The starting design was a nanobody modelled against an antibiotic biosynthesis monooxygenase family protein from Sphingomonadaceae.

Target sequence: MIQELNIVHVDPKGLTEFENAFAKARELLLHCPGCLGAGLLRSIEVAGKYLVRVDWAELSDHVDRYPASAIAPQVRALLAPHIKAIDPGHFQQVAP

Starting nanobody: EVQLVESGGGLVQAGGSLRLSCVASGITISNSMMAWYRQPPGNERDWVATIFLDITSYADSVKGRFTVSRDNAKNTLYLQMNSLEPEDTATYYCWDESRFIWGQGTLVTVSS

Residues are numbered sequentially along each chain, without an antibody numbering scheme. Every structure and every effect on binding described here was computed, and none was measured.

The nanobody sat across a largely helical surface. Its M33 in CDR1 and T50, F52 and I55 in CDR2 gathered around target V63, with M33 also touching H62, F52 and I55 touching L59, and F52 reaching H90. Binder S57 hydrogen-bonded to the backbone of V63 and rested against D64, while framework W47 covered target P67 and A68.

Nearby, CDR3 residues W95 and F100 and framework W102 met target R76. F100 also lay against target A80, I83 and I86, and binder S98 and R99 against P88 on a strand. This sequence was the first working design, the reference for each candidate until one outperformed it.

## Candidate 1: W95F

Model output for W95F indicated improved binding to the target. Both the old tryptophan and the new phenylalanine lay against target R76, and either aromatic ring is a suitable partner for arginine's flat, charged end. The smaller ring may have fitted more comfortably, but the unchanged contact did not explain the gain. W95F entered the working design.

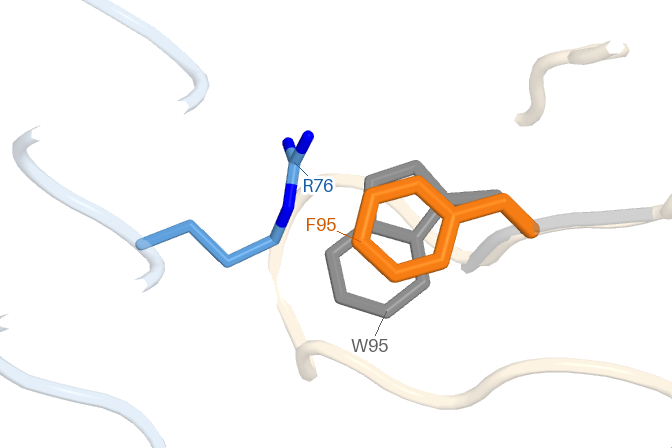
W95F beside target R76, with the old side chain gray, the new one orange and target residues blue. Each close-up shows one of several predicted models, with close polar atoms joined by dashes; only those that persist from model to model count as bonds in the text.

## Candidate 2: T50N/S57T/F95I

With T50N/S57T/F95I introduced, we saw much looser predicted binding. No reliable pose emerged. In the working design, T50 had grazed target V63 and P67, S57 had bonded to the V63 backbone, and F95 had met R76. Threonine's extra methyl might have crowded position 57, or the ring at 95 might have been missed, but the three effects could not be separated.

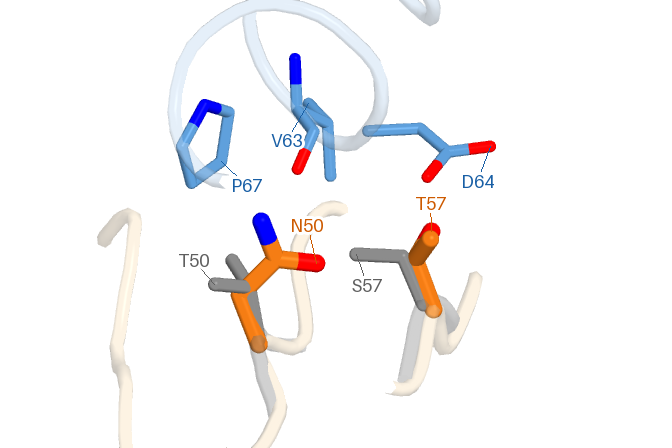
S57T and T50N laid onto the earlier pose, near target V63, D64 and P67.

## Candidate 3: I55S/F95W

The sequence containing I55S/F95W was predicted to bind far more loosely. Binder S55 gave up isoleucine's packing against target L59 and V63 for a hydrogen bond to D64, and S57 lost its backbone bond. W95 still met target R76, and binder M33 gained contact with P67. Uncovering a hydrophobic patch plausibly cost more than the new bond repaid, although the return to tryptophan may also have contributed.

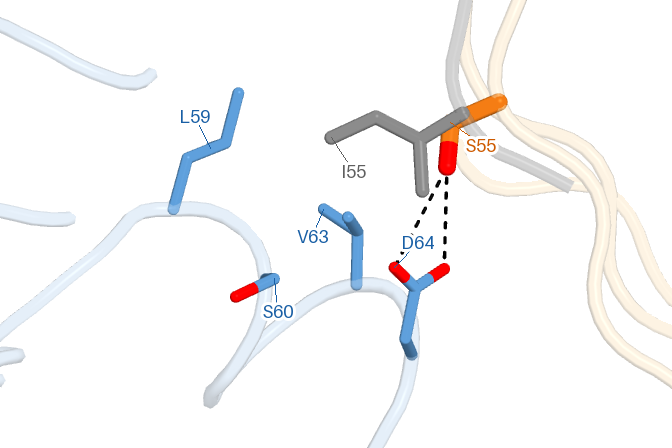
I55S with target L59, S60, V63 and D64.

## Candidate 4: S57M

Introducing S57M sharply lowered predicted binding. The complex could no longer be placed with confidence. Serine had sat against target D64 and close enough to bond to the V63 backbone. Methionine lacks the hydroxyl and is much longer, so it probably did not fit that space.

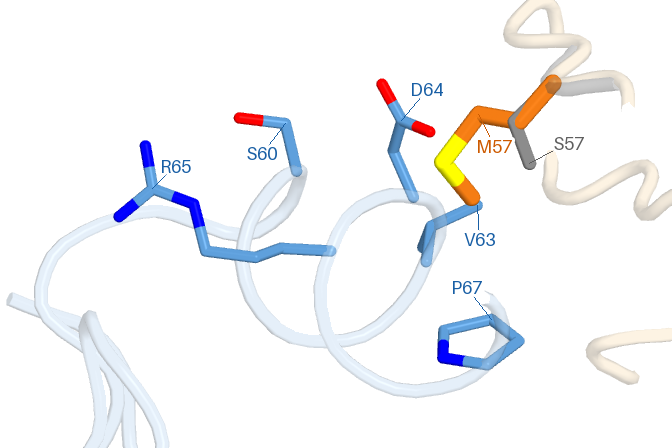
S57M laid onto the earlier pose, among target S60, V63, D64, R65 and P67.

## Candidate 5: N31T/M34L/F52L

For N31T/M34L/F52L, the model reported improved binding. Binder L52 kept phenylalanine's contacts with target L59 and V63 but no longer reached H90. Leucine suited this aliphatic patch chemically, and a ring was evidently unnecessary. Positions 31 and 34 had no consistent target contact before or after, though they could have influenced the shape of CDR1. No single mutation could be credited, and all three were carried forward.

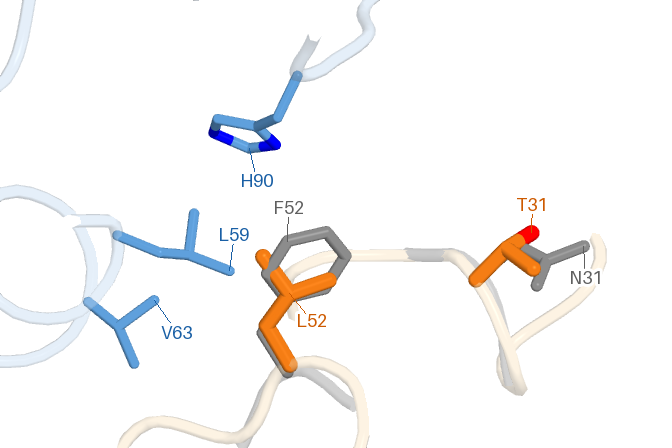
F52L and N31T, shown with target L59, V63 and H90.

## Candidate 6: I55R/S98N

When we introduced I55R/S98N, the prediction was much looser binding. Binder R55 formed a salt bridge with target D64 and touched S60 and V63, but lost L59. N98 stayed against target P88 and added a hydrogen bond to E4, while binder F100 lost I86. As in candidate 3, polar contacts gained at the expense of hydrophobic packing appeared to be a poor trade, perhaps because water competes for exposed polar groups.

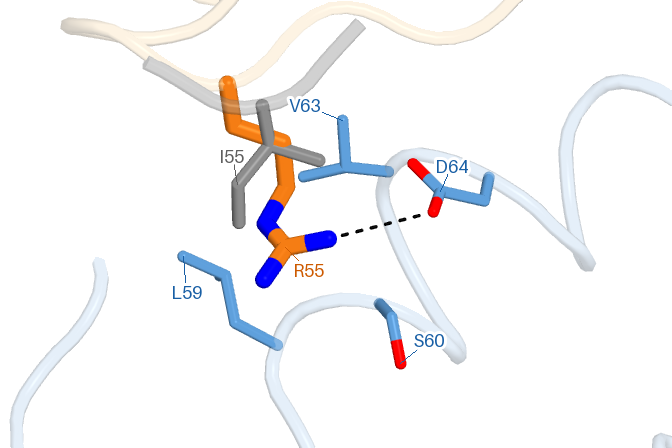
I55R with target L59, S60, V63 and D64.

## Candidate 7: S57D

The sequence carrying S57D bound far more loosely in the model. The nanobody adopted a different pose, in which D57 only brushed target R76 and serine's contacts with V63 and D64 were gone. In the old pose, aspartate would have faced the negative charge of D64 with no hydrogen to donate to the backbone, which may explain the move.

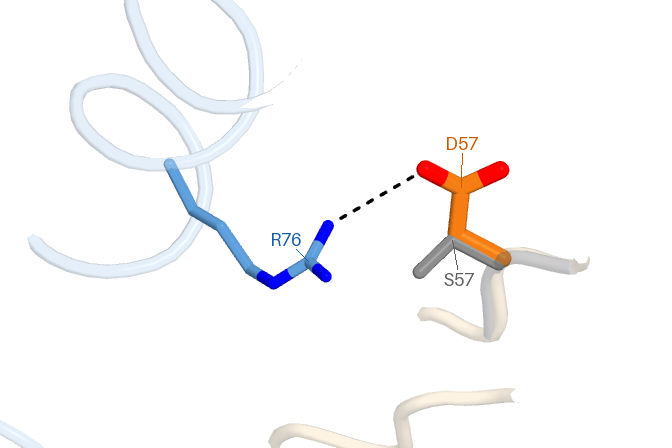
S57D near target R76, with the old binder laid onto the new pose.

## Candidate 8: L52Q/E97V/F100E

Introducing L52Q/E97V/F100E greatly reduced computed binding. There was no dependable pose to inspect. Binder L52 had covered target L59 and V63, and F100 had lain among R76, A80, I83 and I86, whereas E97 had only skimmed P67 and R76. Making two hydrophobic contact residues polar at once was a likely cause, though the change at 97 could not be excluded.

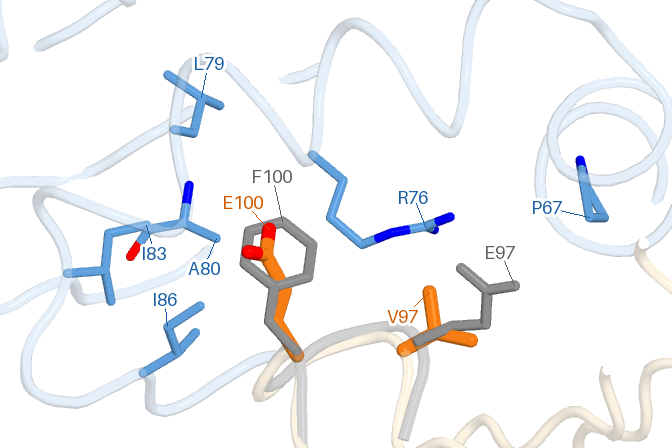
F100E and E97V laid onto the earlier pose, near target P67, R76, L79, A80, I83 and I86.

## Candidate 9: S57N/R99N

Model output for S57N/R99N pointed to severely impaired binding. The pose became uncertain. Asparagine can donate a hydrogen bond, but it is bulkier than the serine that had fitted beside target V63 and D64. It is also much shorter than the arginine that had rested on target P88. Either mismatch might have been responsible.

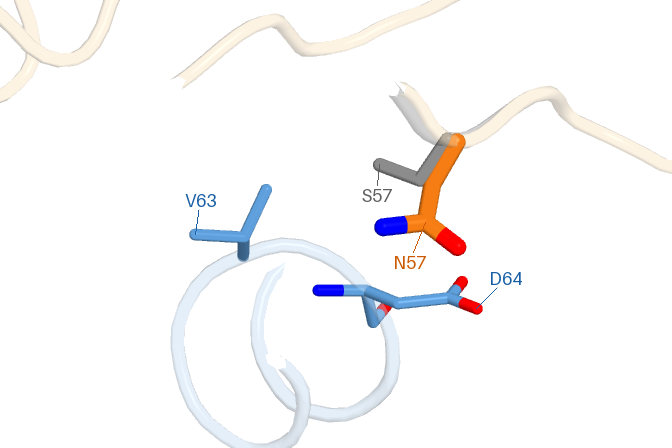
S57N laid onto the earlier pose, beside target V63 and D64.

## Candidate 10: F95W/S98G

On introducing F95W/S98G, we saw tighter predicted binding. Binder W95 kept the contact with target R76. G98 only grazed I86 and P88, where serine had packed against P88, and binder S57 gained packing against V63. Glycine may have let CDR3 bend and the nanobody settle better. Since phenylalanine at 95 had been preferred in candidate 1, either S98G supplied the gain or the preferred ring depended on its surroundings. Both mutations joined the working design.

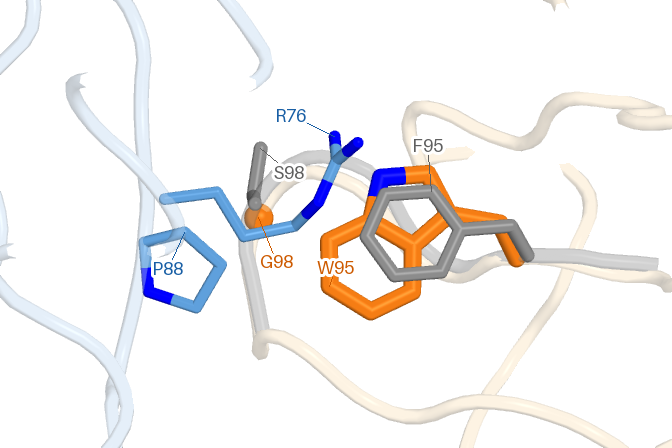
S98G and F95W with target R76 and P88.

## Candidate 11: R99Q

The sequence containing R99Q was expected to bind more loosely. Glutamine made a hydrogen bond to the backbone of target I86 but lost arginine's packing against P88. The new bond apparently did not make up for losing the longer, charged side chain, and R99 was retained.

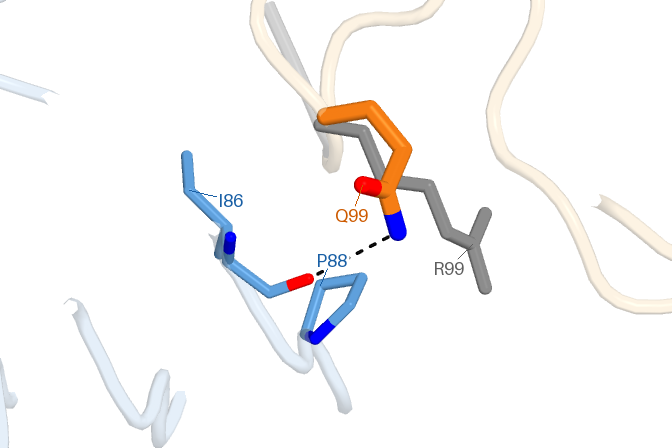
R99Q with target I86 and P88.

## Candidate 12: S57G

Introducing S57G left predicted binding essentially intact. Glycine lost the hydrogen bond and kept only faint contact with target V63 and D64. Meanwhile, binder W47 gained contact with target D64, L52 with H90, and I55 with S60, which may have compensated. The bond was therefore dispensable, suggesting that the earlier substitutions here had suffered mainly from bulk or charge. With no clear gain, S57 stayed.

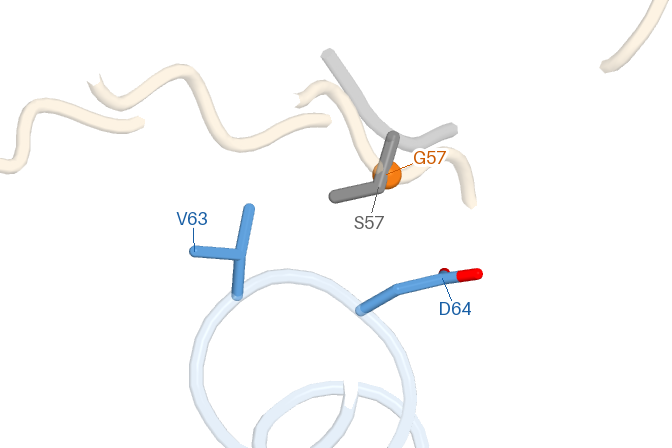
S57G beside target V63 and D64.

## Candidate 13: E97R

For E97R, the model returned strongly impaired binding. It found no convincing pose, although glutamate had made only glancing contact with target H62 and Y66. Those contacts did not explain so large an effect. Reversing the charge near binder R99 and target R76 might have caused repulsion, or the longer side chain might have disturbed CDR3.

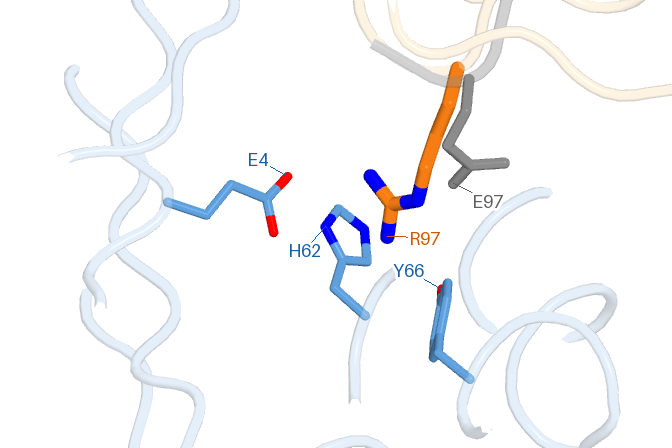
E97R laid onto the earlier pose, near target E4, H62 and Y66.

## Candidate 14: M33E/L52F/G98S

With M33E/L52F/G98S, the computed result was much looser binding. Methionine had packed against target H62 and V63, whereas E33 barely reached those residues and H90. Binder F52 regained target H90 and S98 regained P88, while S57 lost its packing against V63. Placing a charge beside the hydrophobic patch was a plausible cause, but the other mutations also undid parts of two earlier improvements.

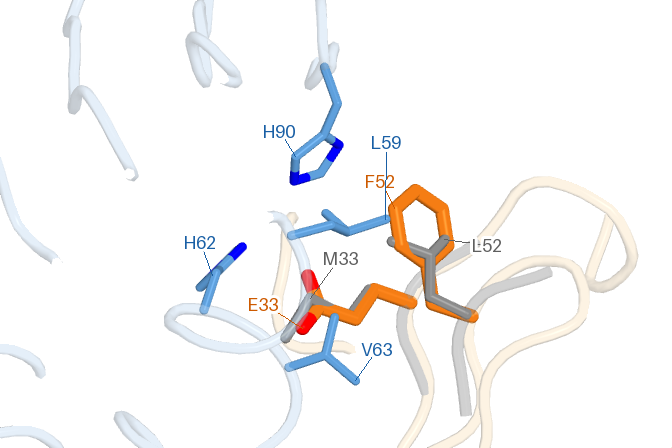
L52F and M33E with target L59, H62, V63 and H90.

## Candidate 15: L52V/R99Y

The sequence with L52V/R99Y was modelled as binding far more loosely. No trustworthy pose remained. Valine is hydrophobic but may have been too short to cover target L59 and V63 as leucine had. Tyrosine replaced a flexible, charged chain with a rigid ring beside target P88. Neither mutation was tested alone.

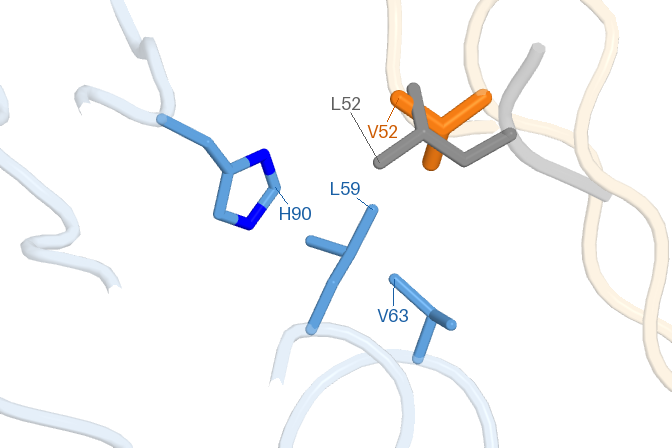
L52V with target L59, V63 and H90.

## Candidate 16: L52V/E97D/F100Y

Introducing L52V/E97D/F100Y lowered expected binding substantially. Again the nanobody could not be positioned reliably. Besides shortening residue 52, these mutations shortened the acid near target H62 and Y66 and added a hydroxyl to the ring lying against A80, I83 and I86. That hydroxyl might have been hard to bury, but sharing L52V with candidate 15 also cast suspicion on valine.

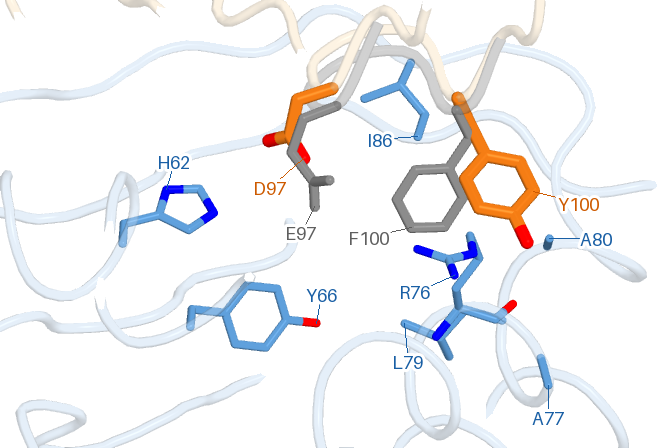
F100Y and E97D laid onto the earlier pose, near target H62, Y66, R76, A77, L79, A80 and I86.

## Candidate 17: T50W/W95E

Model output for T50W/W95E showed heavily impaired binding. The prediction did not settle on a credible pose. Tryptophan may have been too large for the space where threonine had touched target V63. Glutamate at 95 could in principle have paired with target R76, but it removed the aromatic surface that had lain against that residue. Their separate costs remained unknown.

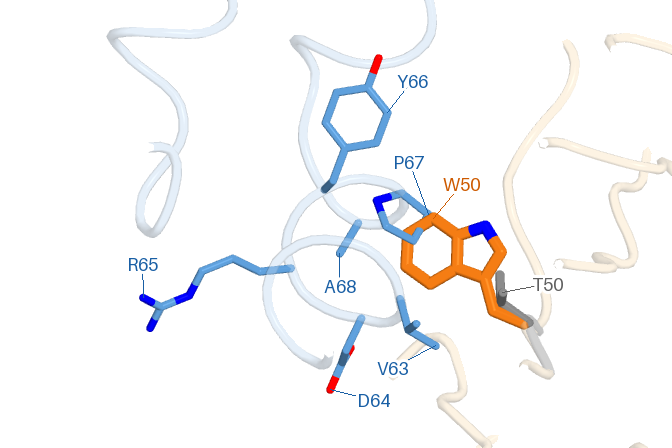
T50W laid onto the earlier pose, beside target residues V63 to A68.

## Candidate 18: R99I

When R99I was introduced, we saw looser predicted binding. Isoleucine kept contact with target P88 and added I86, yet binder F100 lost target R76 and S57 lost its packing against V63. The branched side chain may have shifted the interface. Together with R99Q, this suggested that arginine's length or charge mattered more than an added local contact.

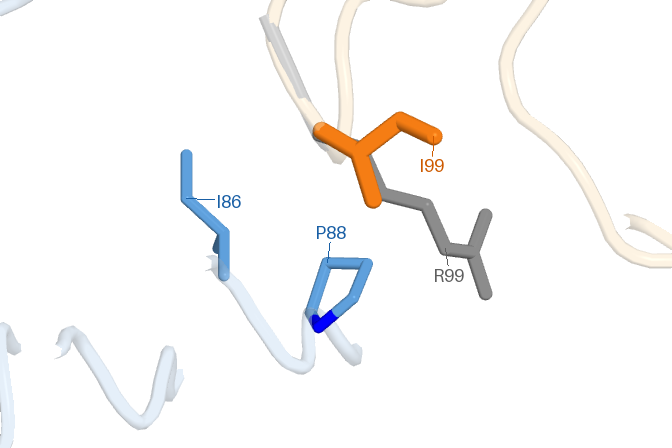
R99I with target I86 and P88.

## What the predictions favored

The best design overall was candidate 10, which had a confidently modelled interface and far better predicted binding than the start. It carried N31T/M34L/F52L/S98G, with position 95 restored to tryptophan.

Final nanobody: EVQLVESGGGLVQAGGSLRLSCVASGITISTSMLAWYRQPPGNERDWVATILLDITSYADSVKGRFTVSRDNAKNTLYLQMNSLEPEDTATYYCWDEGRFIWGQGTLVTVSS

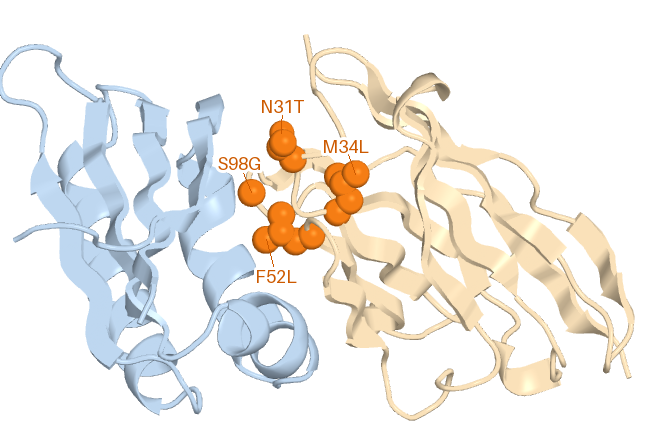
The whole final complex, with the target pale blue, the binder pale orange and side chains that differ from the start as orange spheres.

The predictions favored hydrophobic cover for two areas of the target. Around target L59, H62 and V63, this came from binder M33, L52 and I55, supported by compact T50, with W47 lying over P67 and A68. Around target R76, A80, I83 and I86, it came from aromatic residues: phenylalanine or tryptophan at 95, F100 and W102. W47 and W102 were never varied, and most of these other positions changed only in combinations.

Single mutations gave the clearest preferences. Binder position 57 favored a very small, uncharged residue, serine or glycine, against target V63 and D64. Position 99 favored arginine over glutamine or isoleucine beside target P88, and position 97 favored glutamate over arginine. Glycine at 98 accompanied the best result, although it was never tested alone.

The predictions argued against bulk or negative charge at 57, charge reversal at 97, and polar replacements for the hydrophobic contact residues. Above all, they discouraged giving up existing packing for a new hydrogen bond or salt bridge.